# Side-chain replacements in a minibinder against a Flavobacteriaceae carrier domain

The target was a carrier domain-containing protein from Flavobacteriaceae, possibly represented here by just one domain.

Target sequence: MKKELFLEEIKEILLLEEKNITTDTPIEIDSMASLLLIAFFDEKFSKSITQDEIKEMKQINDLINFVGTDNLT

Starting minibinder, 78 residues: SNSKLEELFEIAKARAEEALEKVPDDPEAAKRIKKAIKLIEAFERYVENNDGGISDDIEEALRDIFTDQLFDARQLLQ

The two are predicted to dock like this:
Amino acid sequence: MKKELFLEEIKEILLLEEKNITTDTPIEIDSMASLLLIAFFDEKFSKSITQDEIKEMKQINDLINFVGTDNLT
Amino acid sequence: SNSKLEELFEIAKARAEEALEKVPDDPEAAKRIKKAIKLIEAFERYVENNDGGISDDIEEALRDIFTDQLFDARQLLQ
Repeated sequence: MKKELFLEEIKEILLLEEKNITTDTPIEIDSMASLLLIAFFDEKFSKSITQDEIKEMKQINDLINFVGTDNLT
Repeated sequence: SNSKLEELFEIAKARAEEALEKVPDDPEAAKRIKKAIKLIEAFERYVENNDGGISDDIEEALRDIFTDQLFDARQLLQ
């Protein structure tokens, strides 16, 4: 998946669409966003993530590192 | 089970669409309802991709969101 498309999906899930974001942008992930991320990572990347693992994510770069830069073209 | 999940998704989607019709002047409530519809649709695909199942923890979290988020939005309209 293209990195730009990945970031746009993340912005939609986190309701950050009106903001310029960088890899250092801090994030807060509520329960609905957490479930959306679980479904998103399963569908697009075939990767499993738990709600507890999502709680440890503090910025956009944490999501990029989880998915792996090899999966972002 | 699969039949319980299908019923959950159908009921939640119908209530979300009904609530969206009733909350046109509250953009924050509309955003929450639209996000809930997106969540329902994403998990319909997730269940299909995972042989018709989800973990008990995910199912419980979905039920809590659908009960709390959709119920709260409808109360704002009353």

All structures and outcomes here came from computational prediction, not from experiment.

The binder laid its second and third helices across a nonpolar patch formed by target M32, L35, L36 and A39. Binder L39, F43, A61, L62 and I65 converged on target L35, while binder K35 reached target I13 and L15. At the acidic rim, binder K38 and R45 formed salt bridges with target E12 and E43, respectively.

Each trial modified the template, meaning the best design so far, and was compared with it. Residues below belong to the binder unless marked as the target's.

## Trial 1: A61L and L62V

With A61L and L62V, the design was predicted to bind far more weakly. Both original helix 3 residues had rested against target L35. The variant had no reliable modelled pose, so neither replacement could be singled out, and the template was kept.

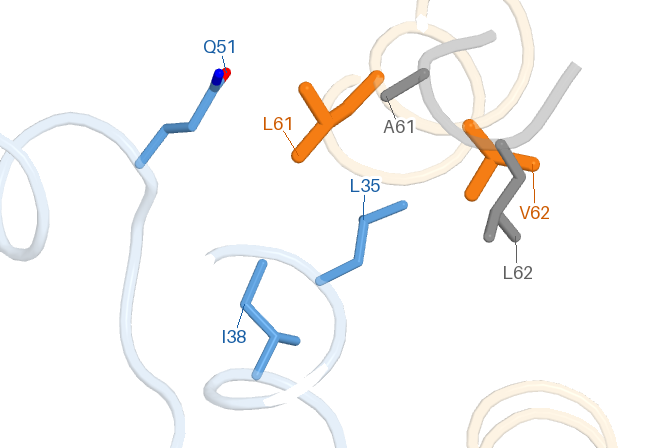
A61L and L62V near target L35, I38 and Q51, with old side chains gray, new ones orange and target residues blue. Here and below, any dashes link polar atoms that lie close in one sampled model; the text goes by what most predictions agree on, which may be fewer bonds.

## Trial 2: K38R and R45K

The pair K38R and R45K was predicted to be neutral. R38 kept the salt bridge to target E12 and added one to target E9, while K45 still paired with target E43. Either positive side chain seemed to suit this acidic rim. The template stayed.

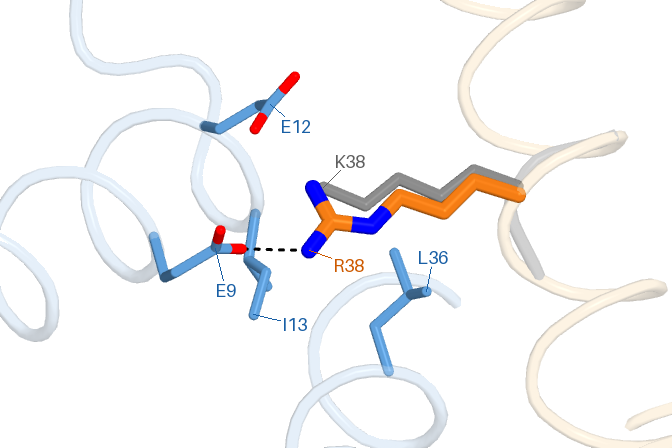
K38R with target E9, E12, I13 and L36.

## Trial 3: K35L and Y46K

Combining K35L with Y46K outperformed the template in silico. On helix 2, L35 gave up lysine's hydrogen bond to the backbone of target I13 but still packed against target I13, L15, M32 and L36, and now E12. K46 traded tyrosine's packing on target A39 and D42 for a salt bridge with the latter.

Elsewhere, I58 reached target L35, while K38 lost its bridge to target E12 and N50 its hydrogen bond to target D42. Plausibly, leucine suited the greasy site and lysine the acidic edge. Both entered the template.

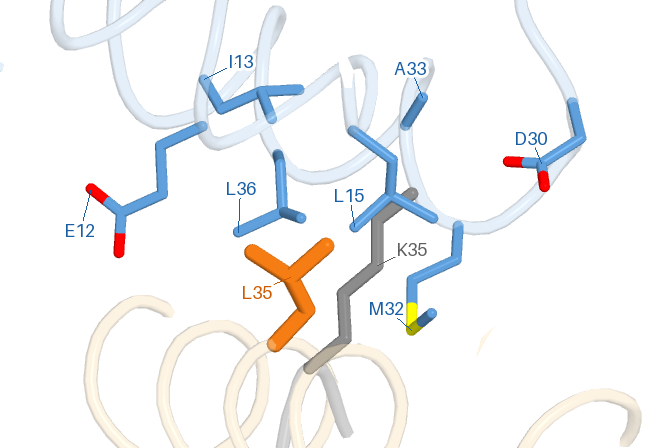
K35L with target E12, I13, L15, M32 and L36.

## Trial 4: L35I and L62V

L35I with L62V was predicted to be strongly deleterious. L35 had lain between target I13, L15, M32 and L36, and L62 against target L35, but the variant could not be placed with confidence. L62V had now featured in two large declines, making it a suspect without isolating it. Neither replacement was kept.

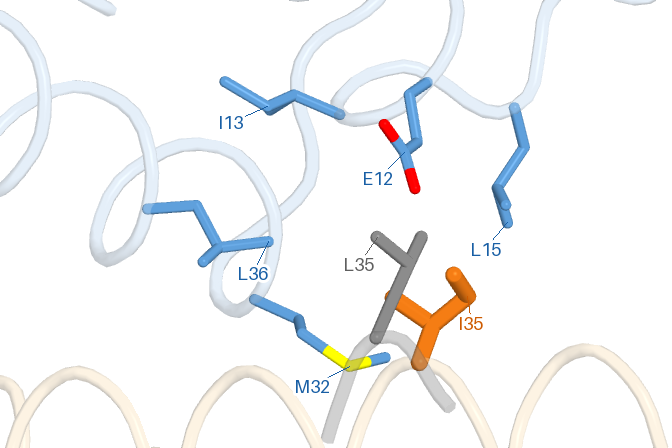
L35I with target E12, I13, L15, M32 and L36.

## Trial 5: K46L, I58V and L62K

The design carrying K46L, I58V and L62K underperformed badly in silico and was dropped. It removed the charge that paired with target D42, shortened one side chain touching target L35 and made another charged. Any of these could have hurt, and no dependable pose emerged to tell them apart.

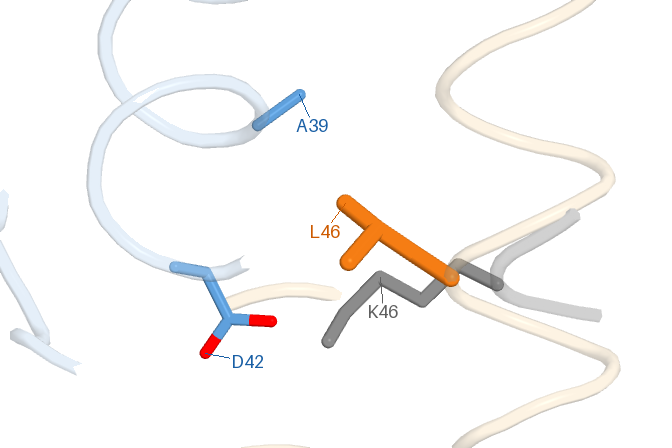
K46L with target A39 and D42.

## Trial 6: A36F and I65V

After A36F and I65V, the binder was predicted to bind more tightly. A36 had only grazed target M32, whereas F36 packed against it, as L39 now did too. V65 preserved isoleucine's contacts with target S31, M32 and L35. Fuller nonpolar cover of the methionine may explain the gain, though the replacements were not tested separately. Both were carried forward.

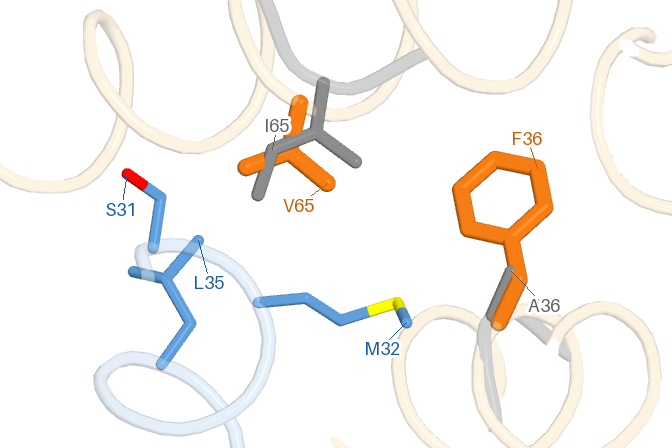
I65V and A36F with target S31, M32 and L35.

## Trial 7: K46S, L62I and V65S

Together, K46S, L62I and V65S were predicted to weaken binding greatly. S46 lost the salt bridge to target D42, I62 hardly reached target L35, and S65 merely brushed target M32 and L35. The rim and the nonpolar center had both lost contact, and the template was retained.

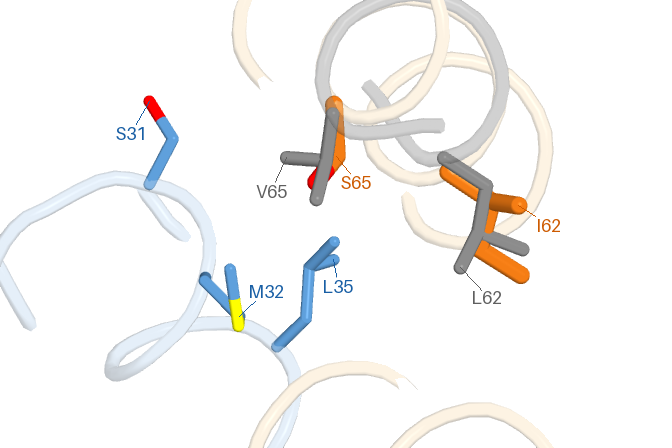
V65S and L62I with target S31, M32 and L35.

## Trial 8: D57G and V65A

D57G plus V65A sharply underperformed in silico and was discarded. D57 had scarcely met target Q51, and glycine made no lasting contact. A65 only skimmed target L35, which I58 and L62 no longer packed against, and L39 left target M32. Alanine may have been too small to support this cluster, though glycine could also have loosened helix 3.

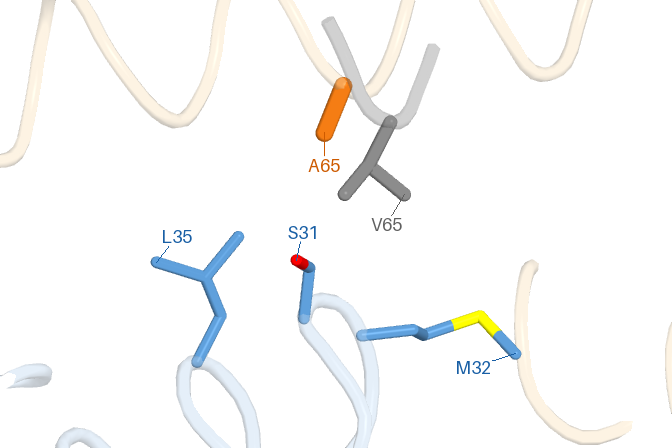
V65A with target S31, M32 and L35.

## Trial 9: F36I and K38R

Predicted binding was essentially unchanged by F36I and K38R. I36 still packed on target M32, although L39 no longer did, suggesting that position 36 did not need a ring. K38 had been pairing with target E9, and R38 bridged to both target E9 and E12. Target E18 gained a salt bridge with K31 but also a like-charged neighbor in E28. The template stayed.

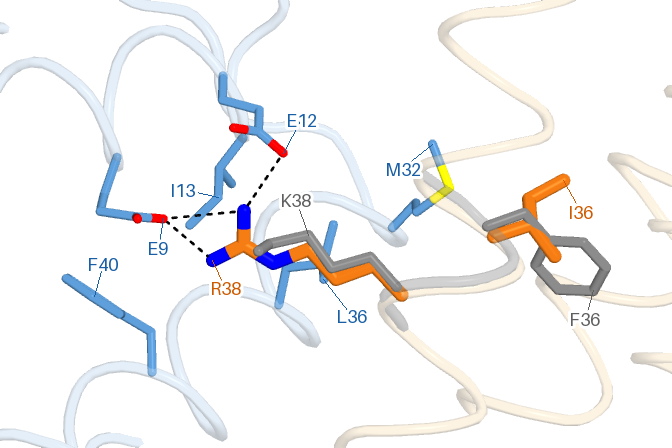
K38R and F36I with target E9, E12, I13, M32 and L36.

## Trial 10: F43Y, A61P and Q69F

The combination of F43Y, A61P and Q69F was predicted to be neutral. Y43 kept the ring's packing on target L35 and A39 and added a hydrogen bond to the backbone of target L35. P61 touched target Q51 instead of target L35, and F69 lost glutamine's contact with target M32. Gains and losses may have cancelled, and none of the three was adopted.

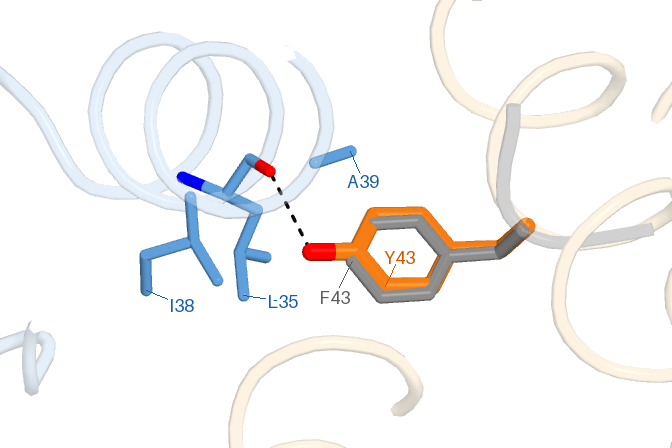
F43Y with target L35, I38 and A39.

## Trial 11: L39F and F43I

A much weaker interaction was predicted for L39F with F43I. F39 touched target M32, L35 and L36 as leucine had, but I43 lost target A39. L62 and V65 also came away from target L35, despite a new hydrogen bond from D64 to target S31. Moving the aromatic bulk one helical turn probably disturbed the fit, and the template was kept.

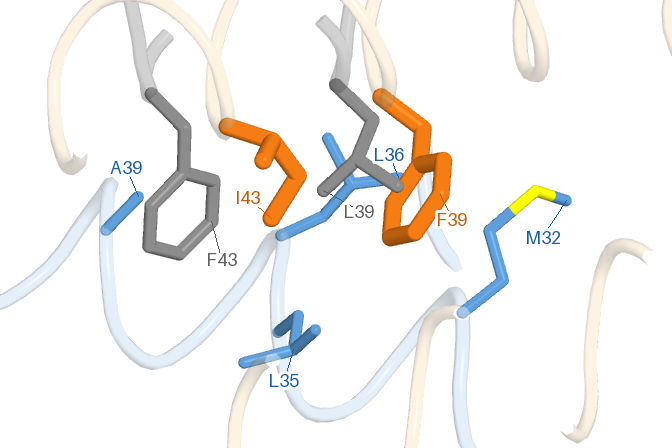
L39F and F43I with target M32, L35, L36 and A39.

## Trial 12: F36L and L39Q

F36L and L39Q were predicted to be highly deleterious and were not kept. F36 had covered target M32, and L39 had spanned target M32, L35 and L36. The variant gave no trustworthy pose. Since isoleucine had been tolerated at position 36, the polar glutamine at the nonpolar center was the likelier cause.

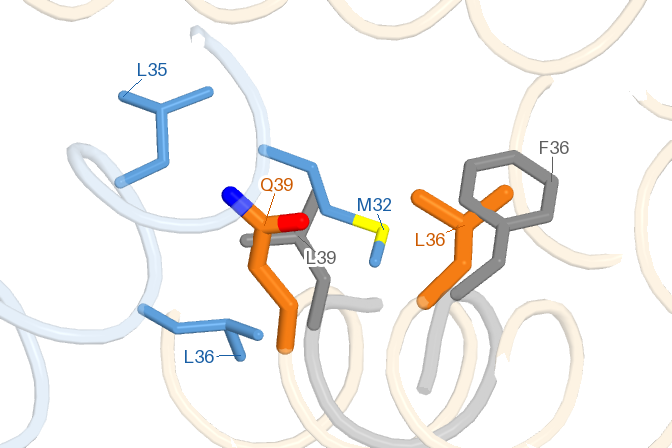
L39Q and F36L with target M32, L35 and L36.

## Trial 13: F43Y, A61L and D72L

With F43Y, A61L and D72L, the design outperformed the template in silico. Y43 again hydrogen-bonded to the backbone of target L35 while packing on target L35 and A39. L61 kept alanine's contact with target L35, using a larger nonpolar side chain. Position 72 made no steady contact before or after.

The credit could not be divided, and all three joined the template. Leucine was evidently acceptable at position 61 here, which added to the suspicion of L62V in trial 1.

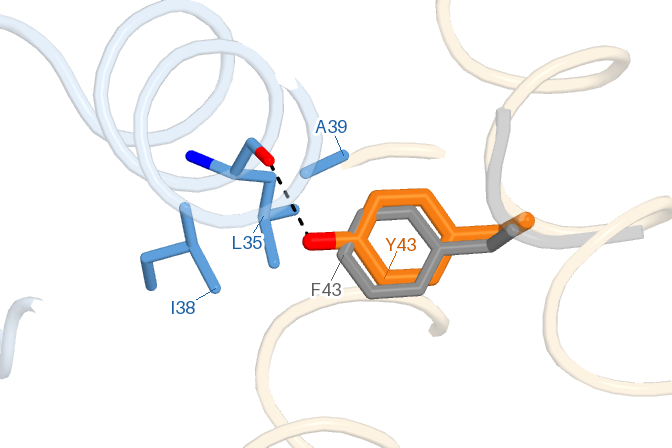
F43Y with target L35, I38 and A39.

## Trial 14: K31H and V65N

The variant with K31H and V65N was predicted to bind more weakly. Position 31 shifted its contact from target E17 to target L15. N65 hydrogen-bonded to target S31 and still touched target M32 and L35, but I58 lost target L35. The new bond may not have repaid the cost of putting an amide against nonpolar residues. The template stood.

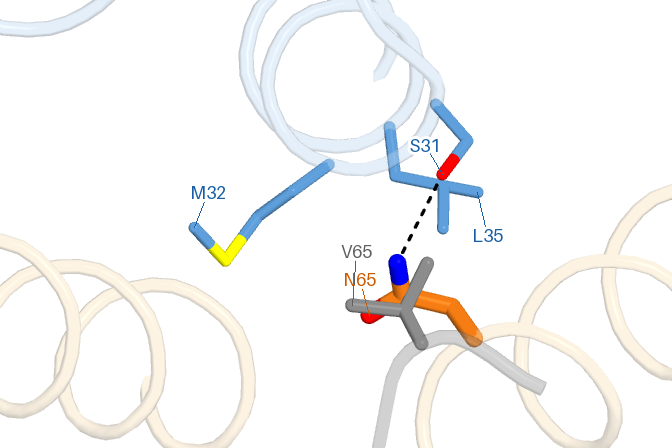
V65N with target S31, M32 and L35.

## Trial 15: A42Y and L77S

A42Y with L77S underperformed in silico and was set aside. A42 had barely reached target A39, whereas Y42 packed on target L36, A39 and E43 and hydrogen-bonded to target E9. K38 left target L36 but gained a salt bridge with target E12. Position 77 had no lasting contact in either form. These mostly richer contacts did not explain the decline.

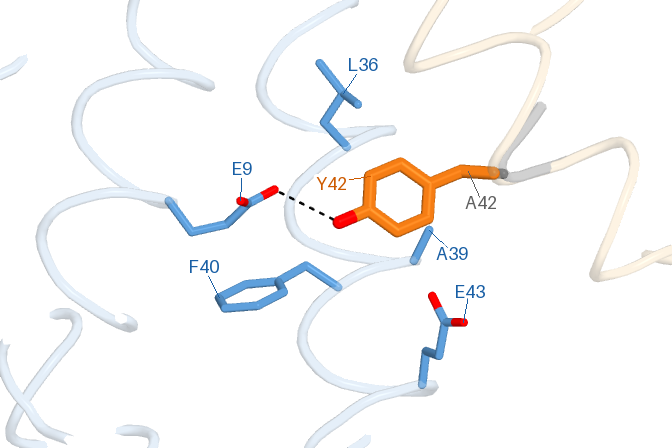
A42Y with target E9, L36, A39 and E43.

## Trial 16: K31Y and Y43S

Introducing K31Y and Y43S was predicted to be deleterious. Y31 left target E17 to pack on target E12 and L15, hydrogen-bonding to the backbone of the former. S43 lost tyrosine's packing and hydrogen bond, while binder L35 lost target M32 and I58 lost target L35. The missing ring was a plausible cause, and the template was kept.

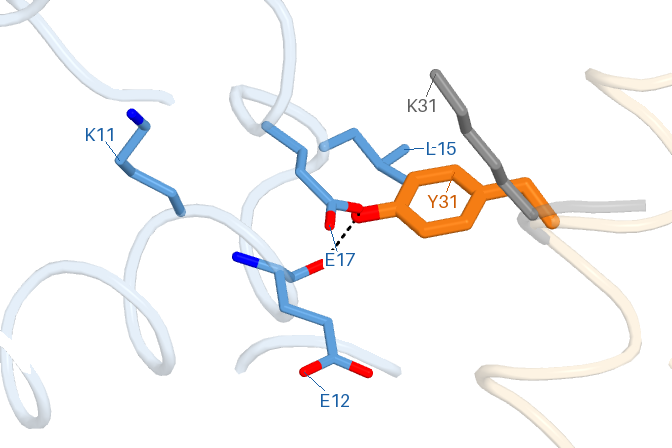
K31Y with target K11, E12, L15 and E17.

## The final design

The best design overall came from trial 13 and carried K35L, A36F, F43Y, Y46K, A61L, I65V and D72L. It had a confidently modelled interface and was predicted to bind far more tightly than the starting design.

Final sequence: SNSKLEELFEIAKARAEEALEKVPDDPEAAKRIKLFIKLIEAYERKVENNDGGISDDIEELLRDVFTDQLFLARQLLQ

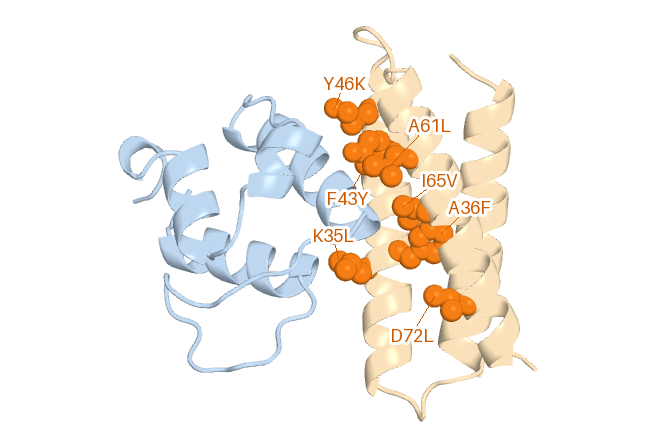
The final complex, with the target pale blue, the binder pale orange and side chains that differ from the start as orange spheres.

## What this target wants from a binder

The predictions favor close nonpolar cover of target M32, L35 and L36, though replacements were always tested in groups, so each preference is an inference. On helix 2, this means leucine at 35 and 39, phenylalanine or isoleucine at 36, and a ring at 43, where tyrosine can also bond to the target backbone. On helix 3, I58, L61, L62 and V65 enclose target L35.

Around this center, the predictions favor positive charges: lysine or arginine at 38 for target E9 and E12 and at 45 for target E43, and lysine at 46 for target D42.

They disfavor designs that replace L62, even with valine or isoleucine, put a polar or very small residue at 65, put glutamine or phenylalanine at 39, or remove the ring at 43. Extra hydrogen bonds or salt bridges did not by themselves ensure a better prediction, so the nonpolar fit deserves priority.